A nanobody against an ATP-binding protein, mutant by mutant

Our target was an ATP-binding protein, or possibly one domain of it: MEITIGVQHHPRELTLESDQPADEVVAAVQAAVEGRTSTLDLTDTRGRRVVVPAAALGYVEIGAETKGRVGFGQV

The binder was a nanobody, which started from this sequence: QVQLQESGGGLVQSGGSLRLSCAASRNLSDFQAMGWYRQAPGNQRELVASIEKDGSTEYVDSVKGRFTISRDIAENTVYLQMNSLNPEDTAVYYCKGRMLLGPVPIFYWGKGTQVTVSS

Backbone model:
Amino acid sequence: MEITIGVQHHPRELTLESDQPADEVVAAVQAAVEGRTSTLDLTDTRGRRVVVPAAALGYVEIGAETKGRVGFGQV
Amino acid sequence: QVQLQESGGGLVQSGGSLRLSCAASRNLSDFQAMGWYRQAPGNQRELVASIEKDGSTEYVDSVKGRFTISRDIAENTVYLQMNSLNPEDTAVYYCKGRMLLGPVPIFYWGKGTQVTVSS
Repeated sequence: MEITIGVQHHPRELTLESDQPADEVVAAVQAAVEGRTSTLDLTDTRGRRVVVPAAALGYVEIGAETKGRVGFGQV
Repeated sequence: QVQLQESGGGLVQSGGSLRLSCAASRNLSDFQAMGWYRQAPGNQRELVASIEKDGSTEYVDSVKGRFTISRDIAENTVYLQMNSLNPEDTAVYYCKGRMLLGPVPIFYWGKGTQVTVSS
């Protein structure tokens, strides 16, 4: 599942691939927005950690399941 | 959990019609807006039509008068009626939903459905 995070006042969005269910990602976003956490903290499929301060969240996009494998692992 | 699933794509002759459906796994009233986007090979994904929570609609100029976005709240489904299709309409069509969690917009994408218009 591809996730895109828009960060306020930054020209680049953050994009990561996640194995977490979409509802877990949304729960993390909700906790950050509601002030239960100070950051949105996600780990991608490669084990990389993406940490965004809650006050800096602009938007979040939740992709569908991974599209075909064109561009990954192909000849 | 929110899921969007498109259906109704296929192969159609020029001048023909198709109706796309986007089934949502939750109440459509939870979305601030729903929309259809398309991506032809080699192009960026572009907005085609959108419908706001209040029922107001927007269309890209190239589809005005030919395409109609609508919804059935009881069925949690958004439709795109596509009339007078031409080969330039060939693309993968994606459903997109916009929700708000507090001040933060959350966008959901479907998997897409292929529309192919033959001459």

Residues are numbered straight along each chain, with no antibody scheme. Every structure and change in binding here was computed, and none was measured in the lab.

The site had a helical face, bearing target V26, V29, Q30 and V33, and a strand from G58 to I62 that ran into a loop ending at E65. In the starting model, the binder's CDR3 loop set L101 against the helix, while P105, F107 and framework W109 made backbone hydrogen bonds with the strand.

We begin with L101→R. Carrying this mutation, the binder was predicted to bind far less readily. Leucine had rested on target V29 and Q30, whereas the arginine mutant could not be placed reliably. A charge was probably unwelcome among the helix's valines, and the start remained the running best.

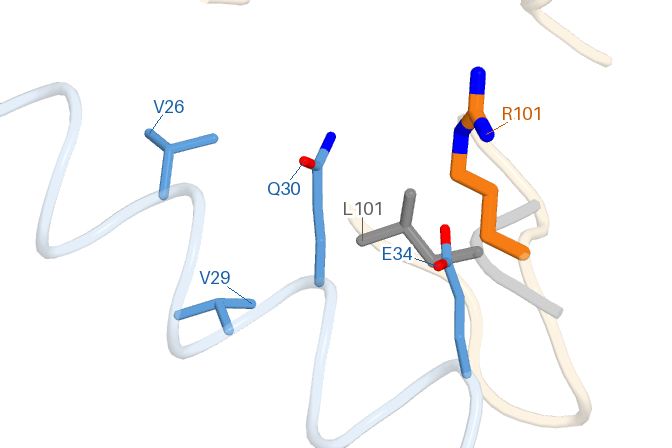
L101→R is shown near target V26, V29, Q30 and E34, with the old side chain gray, the new one orange and the target's residues blue. In every panel, a dashed line is a polar contact in that particular model; the discussion ignores those that don't recur across predictions.

With P105→N in place, the modelled binder appeared to outbind the running best. Asparagine gave up proline's contact with target Y59 but kept the backbone bond to V60. Meanwhile, binder V104 reached target L57, and binder I106 reached target V29. Removing the rigid proline may have let the loop settle closer. This mutant became the running best.

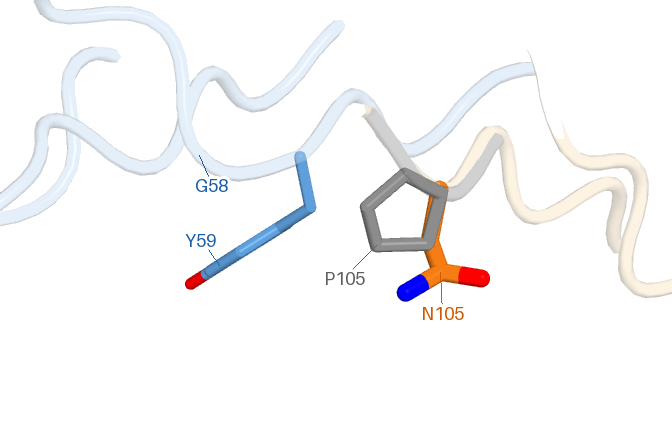
P105→N is shown beside target G58 and Y59.

Taken alone, L101→I gave a mutant that, by prediction, might well bind as tightly as the running best. Isoleucine kept target Q30 and traded V29 for V33, while binder M99 settled against target V26. One hydrophobic fit apparently substituted for another, and the mutation was not kept.

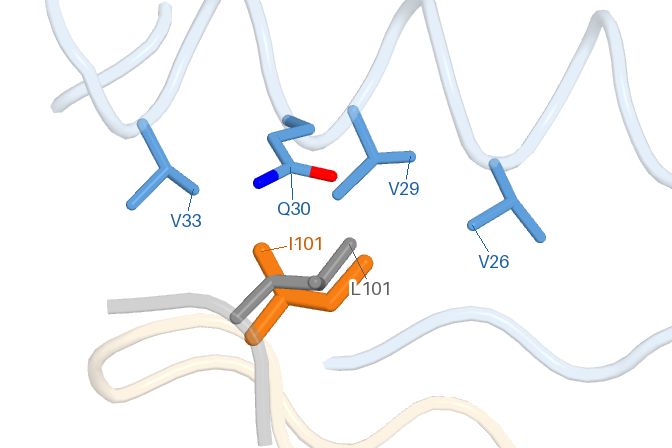
L101→I is shown with target V26, V29, Q30 and V33.

With I106→L + F107→L, computed binding came out far weaker than for the running best. Binder I106 had touched target V29, V60 and I62, and binder F107 had lain against target Y59 and E61. The mutant had no dependable docking. Hydrophobicity without the matching shape seemed insufficient here, though either change could have been responsible. Both were dropped.

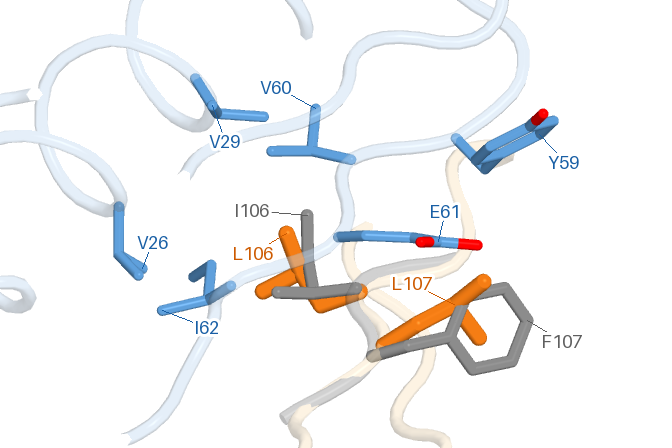
I106→L + F107→L is shown among target V26, V29, Y59, V60, E61 and I62.

As for K53→R + L101→I, it left predicted affinity about as it was. Binder position 53, in CDR2, made no lasting contact with either side chain. Isoleucine met target V26, Q30 and V33, and binder R98 and M99 picked up target V75 and V26, respectively. The added contacts brought no clear benefit, so the running best stood.

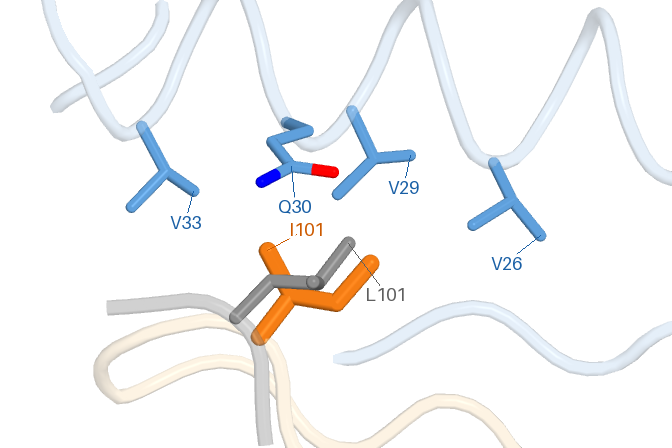
The L101→I mutation of this pair is shown against target V26, V29, Q30 and V33.

Given L101→T + F107→L, the binder was expected to bind far less readily. The old residues had covered target V29 and Q30 on the helix and Y59 and E61 on the strand, and no convincing complex formed without them. Shrinking both side chains may have loosened both footholds, and neither change was retained.

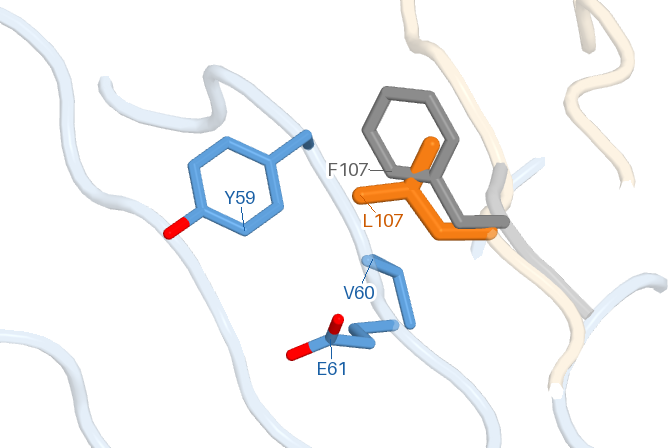
The F107→L mutation of this pair is shown with target Y59, V60 and E61.

With L101→Q in place, the binder appeared in the prediction to fall far short of the running best. Leucine's contacts with target V29 and Q30 gave way to an uncertain placement. Glutamine is uncharged and close to leucine in size, which suggested that polarity itself was costly here. Leucine stayed.

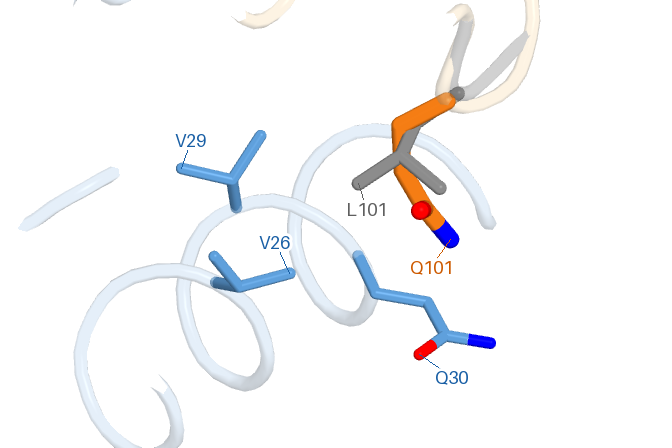
L101→Q is shown near target V26, V29 and Q30.

On its own, G102→P gave a mutant that might well bind as tightly as the running best, according to the calculation. Both residues only grazed target V33, although binder M99 gained a contact with target V26. The loop seemed to tolerate stiffening here without profiting from it, and glycine was retained.

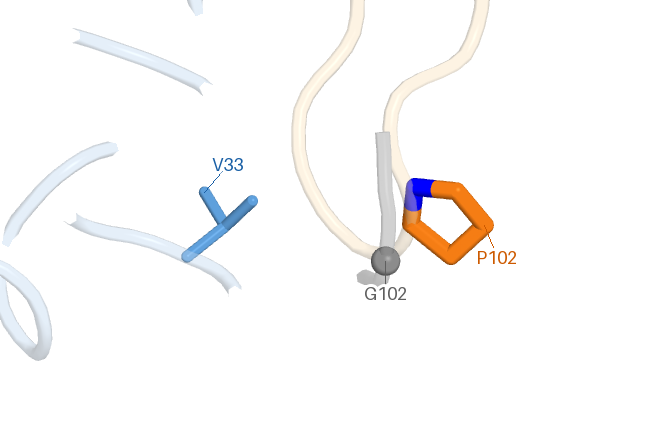
G102→P is shown beside target V33.

With Q32→K + L101→I, predicted binding came out about equal to the running best. Binder position 32, in CDR1, had no stable contact before or after. Isoleucine again exchanged target V29 for V33, while binder M99 met target V26 and binder V104 met target V29. This looked like another even trade, and it was not adopted.

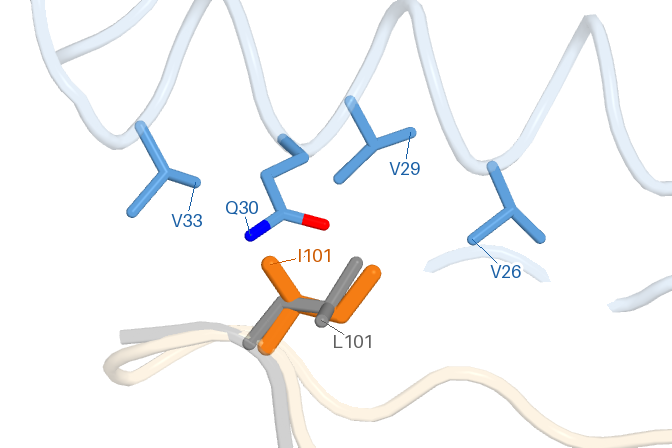
The L101→I mutation of this pair is shown facing target V26, V29, Q30 and V33.

Turning to M99→F, this mutation weakened predicted affinity. Methionine had just brushed target V26, but phenylalanine found no consistent partner, and binder I106 lost its contact with target V29. Perhaps the rigid ring could not fit against the helix in this setting. The running best was unchanged.

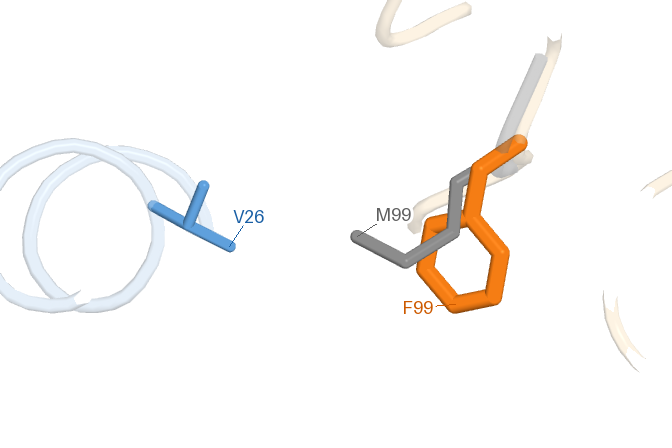
M99→F is shown with target V26.

Bearing M99→F + L101→I, the binder was predicted to bind more readily. F99 now rested on target V26, which methionine had only skimmed, and I101 spanned target V26, V29, Q30 and V33, where leucine had reached just V29 and Q30. Recall that, separately, isoleucine had been neutral and phenylalanine harmful. The gain belonged to the pair, possibly because isoleucine's different branching let the ring seat itself. Both joined N105 in the running best.

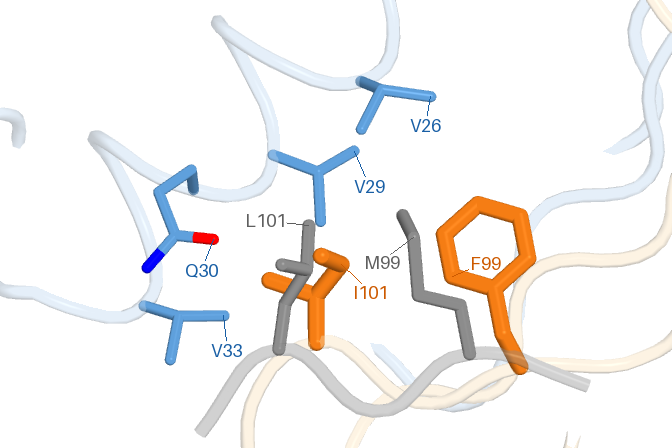
M99→F + L101→I is shown against target V26, V29, Q30 and V33.

With K96→F in place, the modelled binder appeared to underperform the running best by a wide margin. Lysine, at the base of CDR3, had made only glancing contact with target E61, yet the mutant had no trustworthy position on the target. So light a contact hardly explained the loss, though attraction between the opposite charges may have mattered. Lysine was kept.

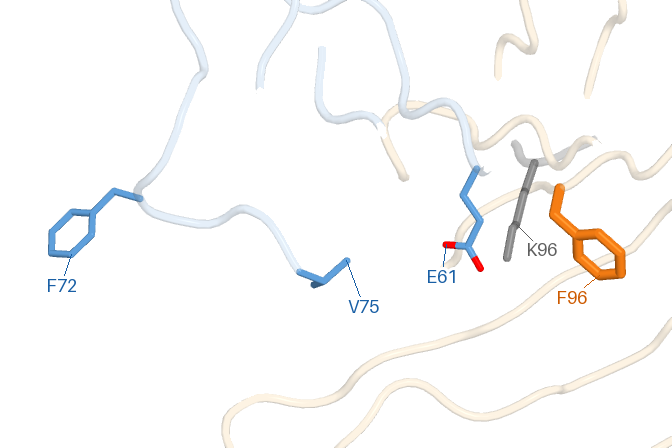
K96→F is shown near target E61, F72 and V75.

Taken as a pair, I101→D + V104→A gave a mutant that might well bind far less tightly than the running best, by prediction. Binder I101 had covered the helical face, and V104 had touched target V29 and Y59. No reliable complex emerged after the swap. A carboxylate among valines and a trimmed hydrophobic side chain were both plausible causes, and the pair was discarded.

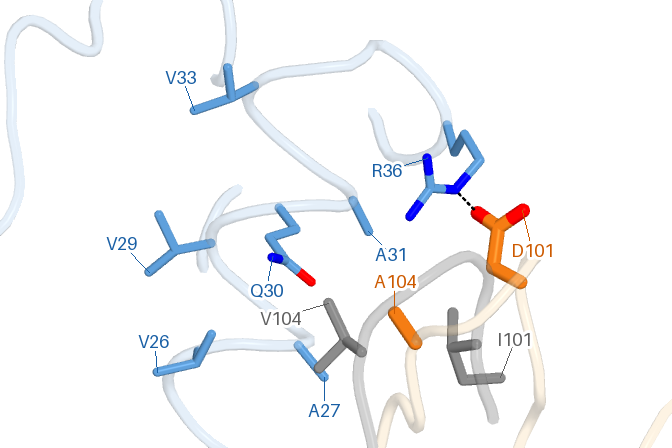
I101→D + V104→A is shown with target V26, A27, V29, Q30, A31, V33 and R36.

With R98→T + I101→Y, computed binding came out far weaker than for the running best. Binder R98 had held no regular contact, while I101 had fitted against target V26, V29, Q30 and V33. The mutant's placement was unresolved. Tyrosine may have been too bulky or polar for that patch, but losing the arginine could also have contributed. Neither mutation went forward.

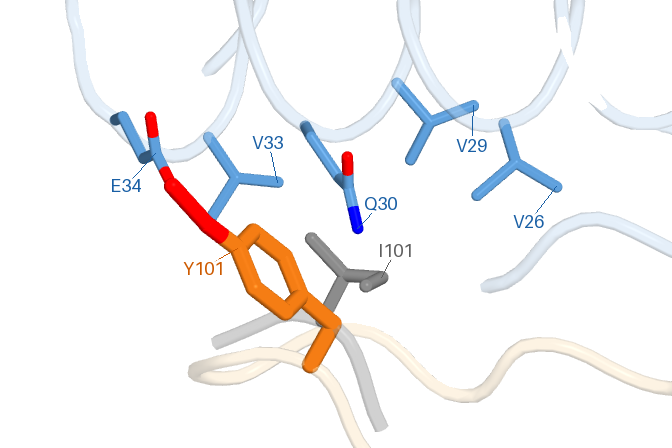
The I101→Y mutation of this pair is shown beside target V26, V29, Q30, V33 and E34.

As for G35→N + I101→L, it sharply weakened predicted affinity. Asparagine in CDR1 just reached target V75, where glycine had made no lasting contact. Leucine let go of target V26 and V33, binder I106 lost target V29, and binder Q3 lost target A22. This recreated the unfavorable pairing of F99 with L101, though asparagine may have added a cost of its own. The running best stood.

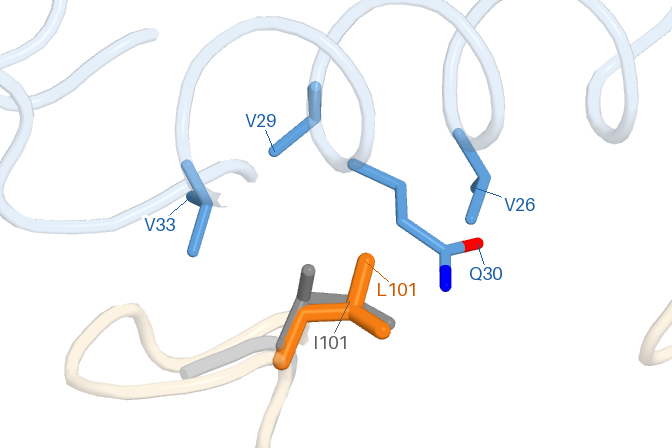
The I101→L mutation of this pair is shown with target V26, V29, Q30 and V33.

Carrying K53→R + Y108→R, the binder was predicted to bind more readily. Tyrosine had lain against target V26 and I62. R108 kept I62, hydrogen-bonded to the backbone of target G63 and formed a salt bridge with target E65. The binder also shifted: its V2 met target A22 and D23, with a backbone hydrogen bond to D23, while its Q3 and W109 left target A22 and A64, respectively. Position 53 still had no settled contact, and arginine there had seemed neutral earlier, so R108 was the likelier cause, although it was never tested alone. Both mutations were kept.

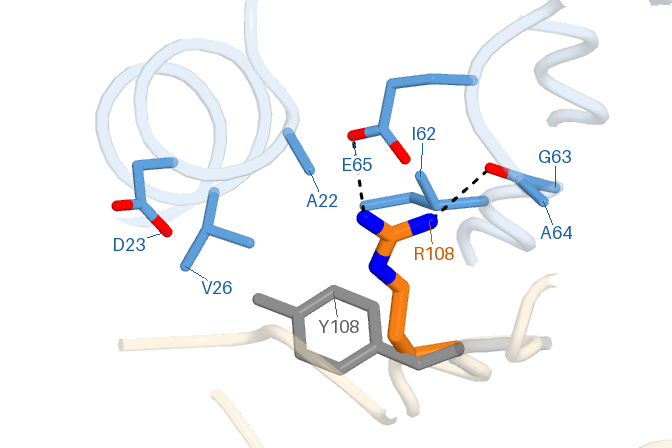
The Y108→R mutation of this pair is shown among target A22, D23, V26, I62, G63, A64 and E65.

That made the overall best design K53→R + M99→F + L101→I + P105→N + Y108→R. It was predicted to bind far better than the start, with moderate confidence in its modelled interface. Here is its sequence: QVQLQESGGGLVQSGGSLRLSCAASRNLSDFQAMGWYRQAPGNQRELVASIERDGSTEYVDSVKGRFTISRDIAENTVYLQMNSLNPEDTAVYYCKGRFLIGPVNIFRWGKGTQVTVSS

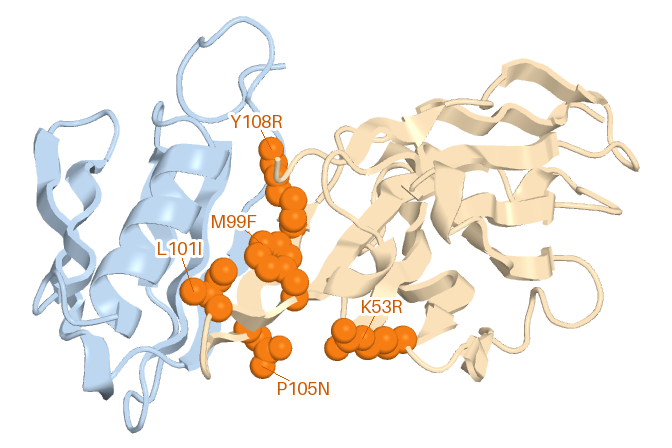
The whole final complex is shown with the target pale blue, the binder pale orange and the side chains that differ from the start as orange spheres.

So what did this target want from a binder? At the helix, the predictions favored a branched, aliphatic side chain at binder position 101, best of all isoleucine paired with F99 against target V26. Along the strand, they favored backbone pairing through binder positions 105, 107 and 109, with asparagine preferred to proline at 105, and with I106 and F107 retained for hydrophobic packing. Near the target's acidic residues, they favored positive charge: binder K96 and R108 ended in salt bridges with target E61 and E65, respectively.

The predictions argued against charged or polar residues at binder position 101, against F99 alongside L101, and against phenylalanine in place of K96. Mutants with leucine at 106 or 107, or alanine at 104, also fared poorly, though those changes were only tried in pairs. Above all, the predictions favored choosing neighboring hydrophobic residues together, since a ring that hurt beside leucine helped beside isoleucine.